# Changing a nanobody against a putative bacterial antitoxin

The target was a putative toxin-antitoxin system antitoxin component (TIGR02293 family) from Gammaproteobacteria.

Target sequence: MATKYSIEPDAKLASLAKDMFHGDDEGARRWLKSPARQFNGESPVEHAQTEQGAREVEALIGRIRHGVLS

Starting nanobody, numbered sequentially along the chain: QVQLQESGGGLVQAGGSLRLSCAASGGTSSTYPMGWFRQAPGKEREFVAASTRSGLVSYYADSVRGRFTISRDNAKNTVYLEMNSLKPEDTAVYYCAATDVDLRLPIFLNAFLFWGQGTQVTVSS

Co-folded model of the target and the binder:
């Protein structure tokens, strides 16, 4: 039987997303685990596994929180 | 070379808790992806938990999910493993490990380049 793993956002990432969702923790966590077109079908948490992806996810959250969408 | 120093192991009753720490030193000033493996007598070393370089993503073996939490303090170059609801089956030597490449599933033992000496965790029934 293959070892099964879970991938989880750290508390820091969860908190950033929660702020973006105006305190809606459940919605934020759902967003973090949902496939996204801007990440070629990866969820934000999957995308953040790499250094570059982590920077891109943080940047996206930052742009959304501050009303800048590009 | 990166040197890893574990601490926090010991003897605990089933249902109890322990917190392991692993401090990294001797390498570059960069952070590293870091994780924990464990080895029980007569078994192969197995993955427990890992944290990415940024600390934003964590991985857990299914056997510990919900009971163990990995965290890191990048300012101290230290990773922690909080172990709760411990079972006799968690008895093992726990090894801290680090790598200089981004983590990808599946987590393989040979992806980790730097290893600590290990700390014993014993859970009595």
């Amino acid at each position: 039987m293959a070892t099964k793993y879970s991938i989880e956002p750290d508390a820091k990432l969860a908190s950033l997303a929660k702020d973006m969702f105006h305190g809606d923790d459940e919605g934020a966590r759902r967003w973090l685990k949902s496939p996204a077109r801007q990440f070629n079908g990866e969820s934000p948490v999957e995308h953040a596994q790499t250094e570059q992806g982590a920077r891109e996810v943080e940047a996206l959250i930052g742009r959304i929180r501050h009303g800048v969408l590009s | 070379q990166v040197q890893l120093q574990e601490s926090g192991g010991g003897l605990v009753q089933a249902g109890g808790s322990l917190r392991l720490s692993c401090a990294a030193s001797g390498g570059t000033s960069s952070t590293y992806p870091m994780g924990w493996f464990r080895q029980a007598p007569g078994k192969e070393r197995e993955f427990v938990a890992a944290s990415t370089r940024s600390g934003l993503v964590s991985y857990y073996a299914d056997s510990v999910r919900g009971r163990f939490t990995i965290s890191r303090d990048n300012a101290k170059n230290t990773v922690y493993l909080e172990m709760n609801s411990l079972k006799p089956e968690d008895t093992a030597v726990y090894y801290c490990a680090a790598t200089d490449v981004d983590l990808r599933l599946p987590i393989f033992l040979n992806a980790f380049l730097f290893w600590g000496q290990g700390t014993q965790v014993t859970v009595s029934s």

All structures and binding effects described here were computed, and none has been checked by experiment.

## Step 1: Y59D

In the starting design, which served as the first template, Y59 of CDR2 lay against target I7 and Q49 and hydrogen-bonded to the latter. Replacing it with aspartate made predicted affinity fall sharply, and the nanobody could no longer be placed reliably on the target. Aspartate probably lacked the reach of tyrosine and brought a charge close to the hydrophobic I7. The template kept Y59.

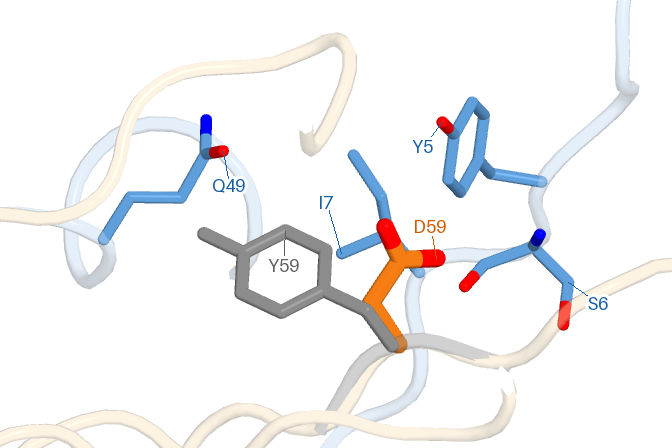
Y59D overlaid on the template's pose, with the old side chain gray, the new one orange, and target Y5, S6, I7 and Q49 blue. Each close-up shows one of several predicted models, with close polar atoms joined by dashes; the discussion ignores those that don't recur across predictions.

## Step 2: R53N/V57R

Both changes were in CDR2, where R53 formed a salt bridge with target E51 and V57 nestled among target I7, V45, A48 and Q49. The pair was strongly disfavored by the calculation, which found no convincing binding geometry. Forcing arginine into a largely nonpolar pocket was a plausible cause, but losing the salt bridge may also have mattered. Neither change was tested alone, and neither was kept.

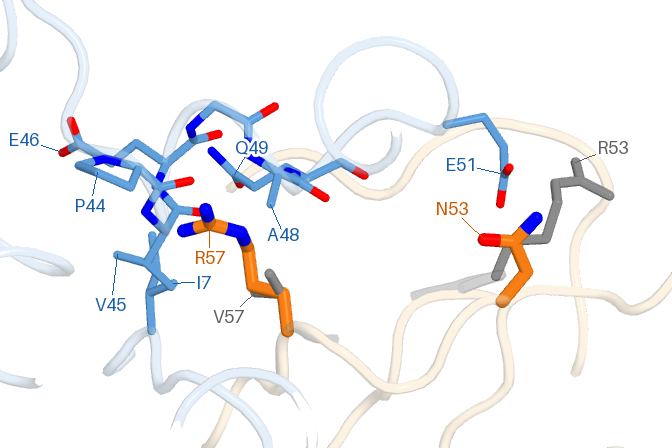
R53N/V57R superimposed on the template's pose, near target I7, V45, A48, Q49 and E51.

## Step 3: L56D

L56 in CDR2 made a backbone hydrogen bond with target D10, while its side chain touched target K12, L13, A54 and E58. Aspartate here was predicted to destabilize the complex severely, leaving no trustworthy pose to inspect. It likely gave up hydrophobic contact with L13 and A54 while putting a negative charge near D10 and E58. The leucine stayed.

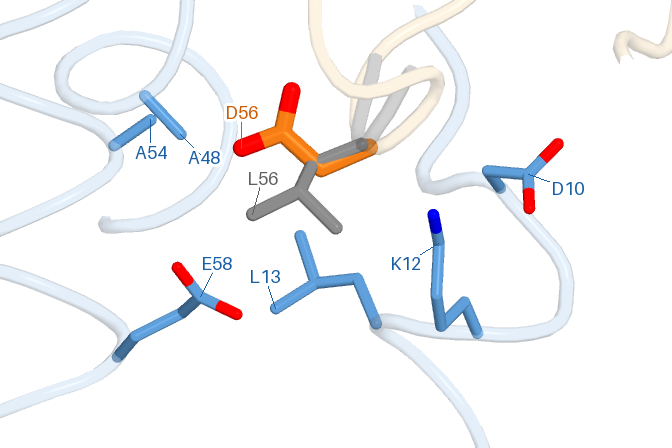
L56D laid onto the template's pose, with target D10, K12, L13, A54 and E58.

## Step 4: V57I/P106Y

V57 occupied the pocket formed by target I7, V45, A48 and Q49, whereas P106 in CDR3 only grazed target Y5. With isoleucine and tyrosine in their places, predicted affinity rose, and this variant became the template.

I57 contacted target V45, A48 and Q49, but Y106 found no lasting partner. Elsewhere, binder Y59 gained contact with target Y5, and binder R104 with target Q49. Binder F47 and L105 lost touch with Y5, and binder I107 lost its backbone hydrogen bond to that residue. The extra carbon of isoleucine may have filled the pocket better, or removing the proline may have let CDR3 settle differently. The two effects could not be separated.

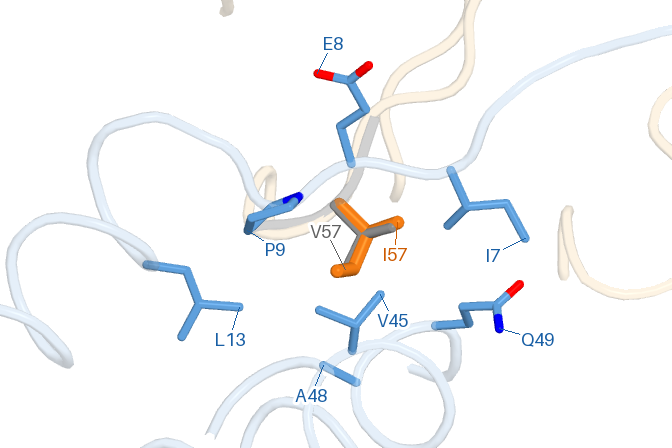
V57I among target I7, L13, V45, A48 and Q49.

## Step 5: N110S

N110 in CDR3, which had no persistent contact with the target, was changed to serine. The modelled interaction stayed about as strong as before. Serine did not engage the target either, so exchanging these small polar residues apparently mattered little. The template retained N110.

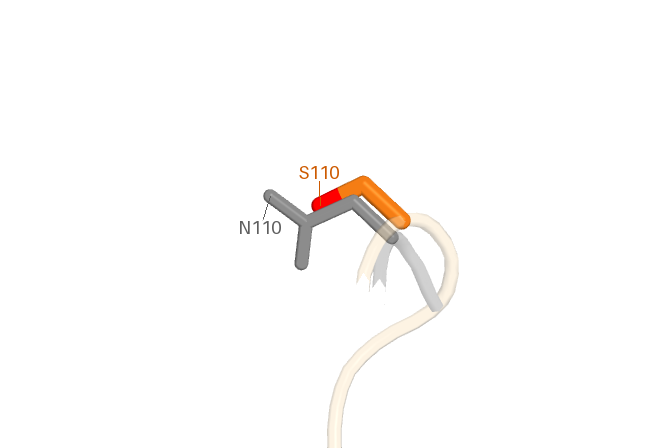
N110S, with no target residue near enough to be drawn.

## Step 6: I57A/Y59Q

Binder I57 rested against target V45, A48 and Q49, and binder Y59 touched target Y5 and I7 while hydrogen-bonding to Q49. Changing them to alanine and glutamine was predicted to weaken binding greatly, and no dependable pose emerged. Both changes removed nonpolar surface from the same region, which probably explained the loss, although their individual shares were unknown. Both were discarded.

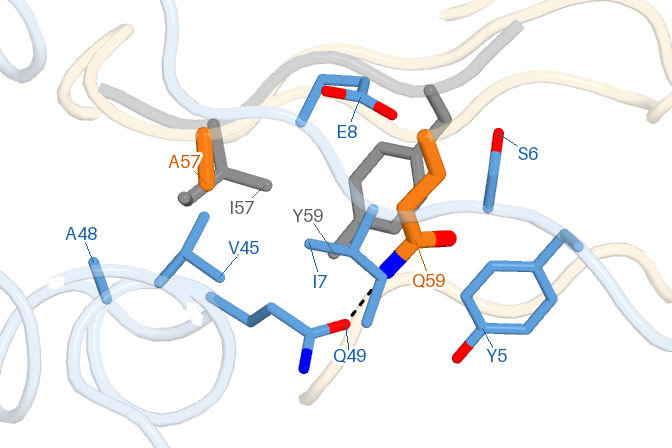
I57A/Y59Q beside target Y5, I7, V45, A48 and Q49.

## Step 7: S58P

S58 in CDR2 was hydrogen-bonded, backbone to backbone, with E8 in the target's strand. Proline at this position caused a steep fall in predicted affinity and left the binding mode uncertain. Because proline has no amide hydrogen and restricts backbone angles, it most likely disrupted the pairing with that strand. The change was dropped.

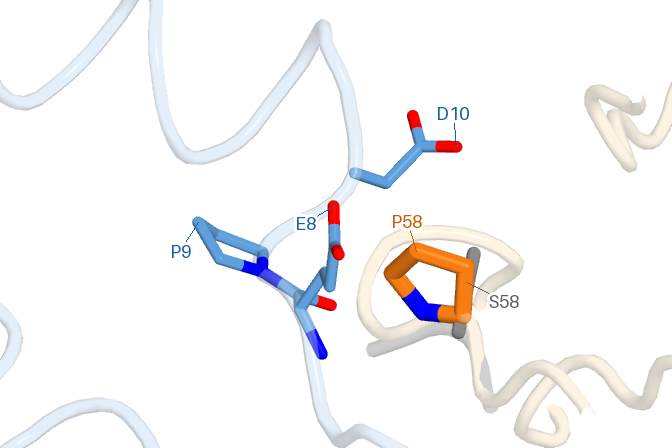
S58P overlaid on the template's pose, alongside target E8, P9 and D10.

## Step 8: S58Y

The same serine, paired through its backbone with target E8, was next changed to tyrosine. The modelled interaction got weaker, so S58 remained.

Y58 preserved the backbone bond and both touched and hydrogen-bonded to target D10. Binder S54 also gained a backbone hydrogen bond to target E51, but binder L56 lost contact with target K12. The bulky ring may have shifted CDR2 enough to cost more than the new contacts were worth.

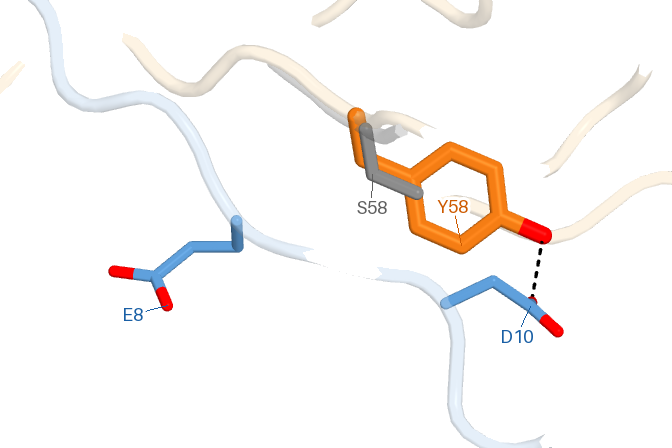
S58Y next to target E8 and D10.

## Step 9: L103T

L103 in CDR3 had no consistent partner on the target. Its replacement by threonine was favored by the calculation and entered the template.

T103 itself only brushed target Q49. However, its neighbor D102 now lay against target E51 and hydrogen-bonded to that residue's backbone. In the binder's framework, D62 gained contact with target Y5, while R65 lost contact with target S6. The benefit was probably indirect, with the smaller, more polar residue letting CDR3 sit better against the target.

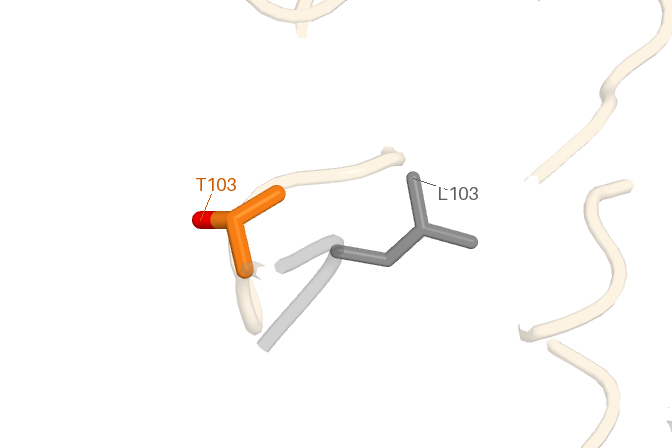
L103T, with no target residue within drawing distance.

## Step 10: S58R

Binder S58, still bonded to the backbone of target E8, was changed to arginine. This was predicted to weaken binding, and the template kept serine.

R58 maintained the backbone bond and added a salt bridge with target D10, so the contacts alone did not explain the result. An exposed salt bridge often fails to repay the cost of desolvating and ordering a long side chain. Together with S58Y, this suggested that the position suited a small residue.

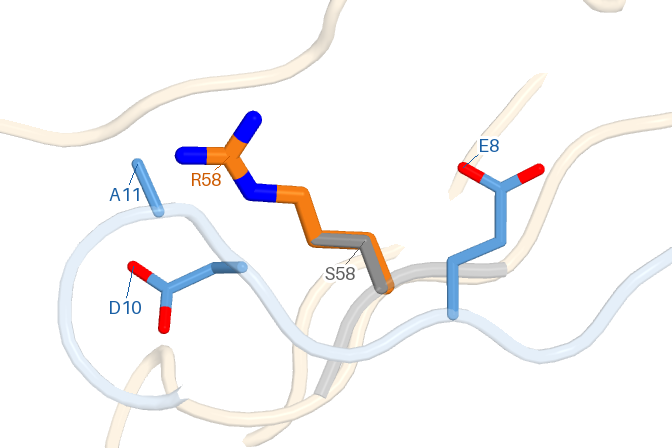
S58R with target E8, D10 and A11.

## Step 11: R104Y

R104 in CDR3 formed a salt bridge with target E42 and lay along target Q49 and T50. Predicted affinity fell when it became tyrosine.

The ring still reached Q49 and T50, but the salt bridge was gone, and binder D102 no longer rested against target T50 and E51. Arginine seemed to supply both a complementary charge and support for the neighboring loop, and it was retained.

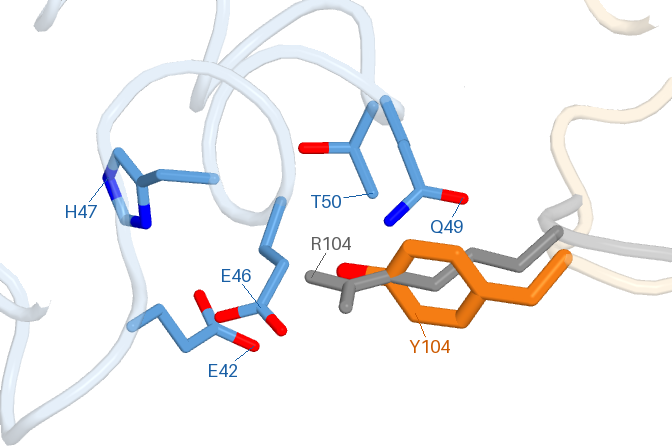
R104Y near target E42, E46, Q49 and T50.

## Step 12: G55F

G55 in CDR2 made only glancing contact with target D10. Introducing phenylalanine left predicted affinity essentially unchanged.

F55 hardly engaged D10 either, although binder I57 picked up target I7 and binder S58 gained a hydrogen bond to D10. There was apparently room for a large side chain, but little for an aromatic ring to bury itself against. The change was not carried forward.

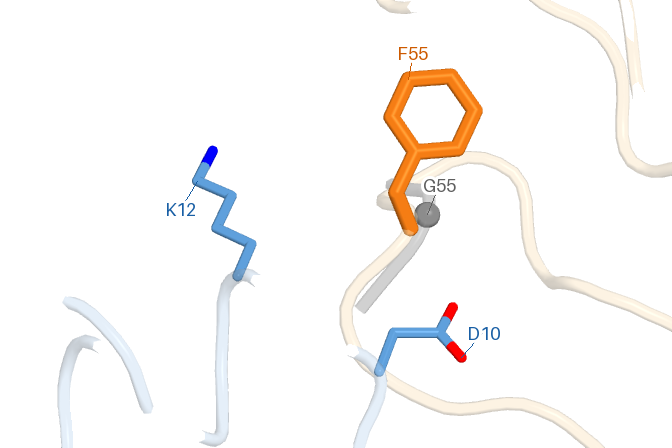
G55F beside target D10 and K12.

## Step 13: T52G/L56V

In CDR2, T52 leaned on target Q49, while L56 touched target K12, L13, A54 and E58 and bonded to the backbone of D10. Shrinking them to glycine and valine made the modelled interaction much weaker, and the pair was rejected.

G52 had no stable contact. V56 kept the backbone bond, but its side chain reached only A54. Binder I57 gained target I7 and E8, whereas binder D102 lost its packing against target T50 and E51, and binder R104 lost T50. Valine was probably too short to stand in for leucine, though a loop loosened by glycine could also have contributed.

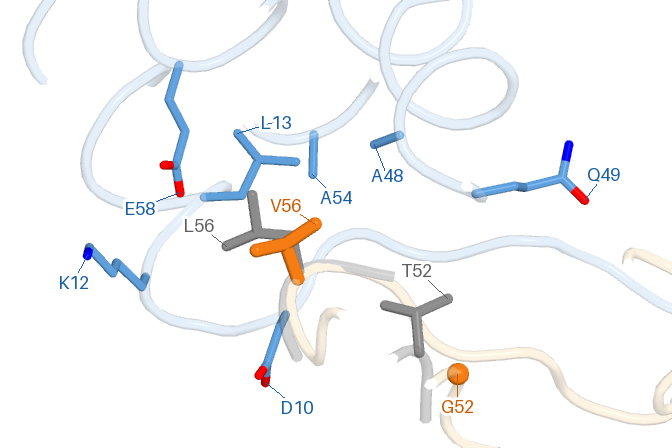
T52G/L56V among target D10, K12, L13, Q49, A54 and E58.

## Step 14: T52I

Binder T52, in contact with target Q49, was now changed alone, to isoleucine. The calculation disfavored this variant, so threonine stayed.

I52 merely skimmed target A48, Q49 and A54, while binder I57 gained contact with target I7. The larger side chain may have fitted less comfortably, or the threonine hydroxyl may have helped to shape CDR2.

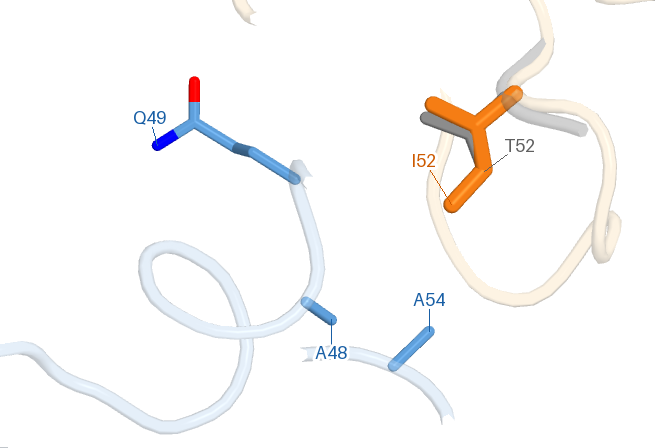
T52I with target A48, Q49 and A54.

## Step 15: I57P

Binder I57, seated against target V45, A48 and Q49, was changed to proline. A large destabilization of the complex was predicted, with no well-defined pose remaining. Proline probably filled the pocket poorly and distorted the backbone between binder L56 and S58, both of which hydrogen-bonded to the target's main chain. The template was left as it was.

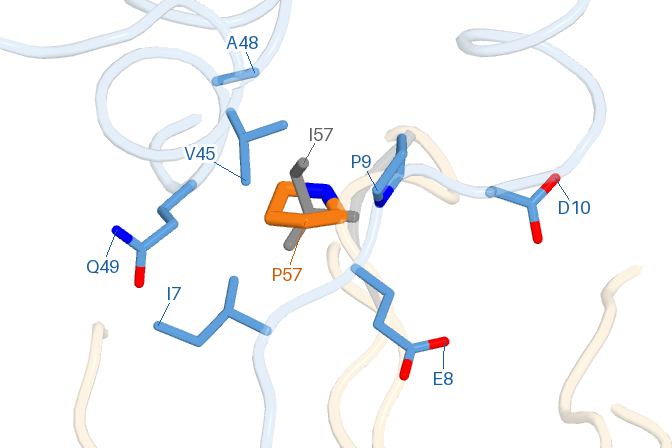
I57P placed on the template's pose, with target I7, E8, D10, V45, A48 and Q49.

## Step 16: G55Q

Binder G55, with its marginal contact to target D10, was changed to glutamine. This was predicted to strengthen binding, and the change was adopted.

Q55 also made only slight contact with D10. Binder I57 gained target I7 and E8, and framework F47 reached target T3, while binder T52 lost target Q49. Direct contacts at position 55 did not explain the gain. Since phenylalanine had brought no benefit, simply replacing glycine seemed insufficient, and a polar side chain may have better suited this apparently exposed spot.

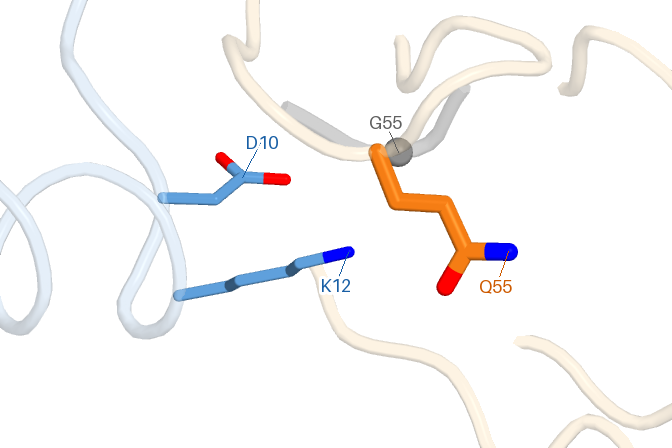
G55Q next to target D10 and K12.

## The final design: G55Q/V57I/L103T/P106Y

The best design carried these four changes. Its predicted affinity was far above that of the starting nanobody, and its interface was modelled with confidence.

Final sequence: QVQLQESGGGLVQAGGSLRLSCAASGGTSSTYPMGWFRQAPGKEREFVAASTRSQLISYYADSVRGRFTISRDNAKNTVYLEMNSLKPEDTAVYYCAATDVDTRLYIFLNAFLFWGQGTQVTVSS

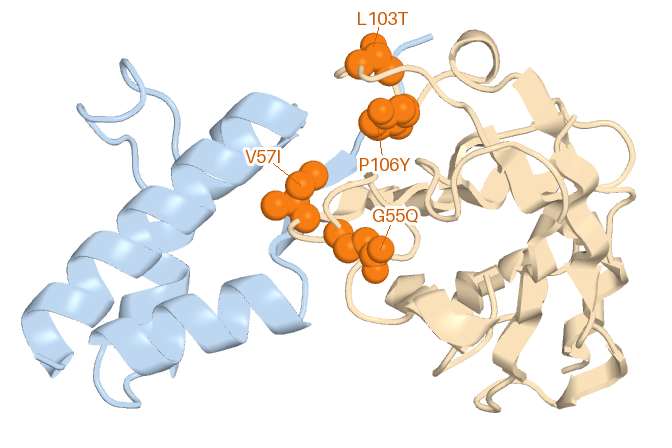
The whole final complex, with the target pale blue, the binder pale orange, and the G55Q/V57I/L103T/P106Y side chains as orange spheres.

## What this target wants from a binder

The predictions favored a binder that paired with the target's N-terminal strand and its flanking residues. Binder L56, S58, Y60 and D62 made backbone hydrogen bonds with target D10, E8, S6 and K4, respectively. Along that stretch, the preferred side chains were leucine at 56 against target L13 and A54, a branched aliphatic residue at 57 against target I7, V45 and A48, a small serine at 58, and tyrosine at 59 against target Y5, I7 and Q49.

Around this core, the calculation favored arginine at binder position 104, opposite target E42, along with threonine at 52 and 103 and glutamine at 55. The last two scarcely contacted the target, so positions at the rim also deserved attention.

The changes to avoid, according to the predictions, were proline at 57 or 58, aspartate at 56 or 59, and bulky residues at 58, even when they added contacts. Paired changes that trimmed the hydrophobic core or put arginine into it were also strongly disfavored.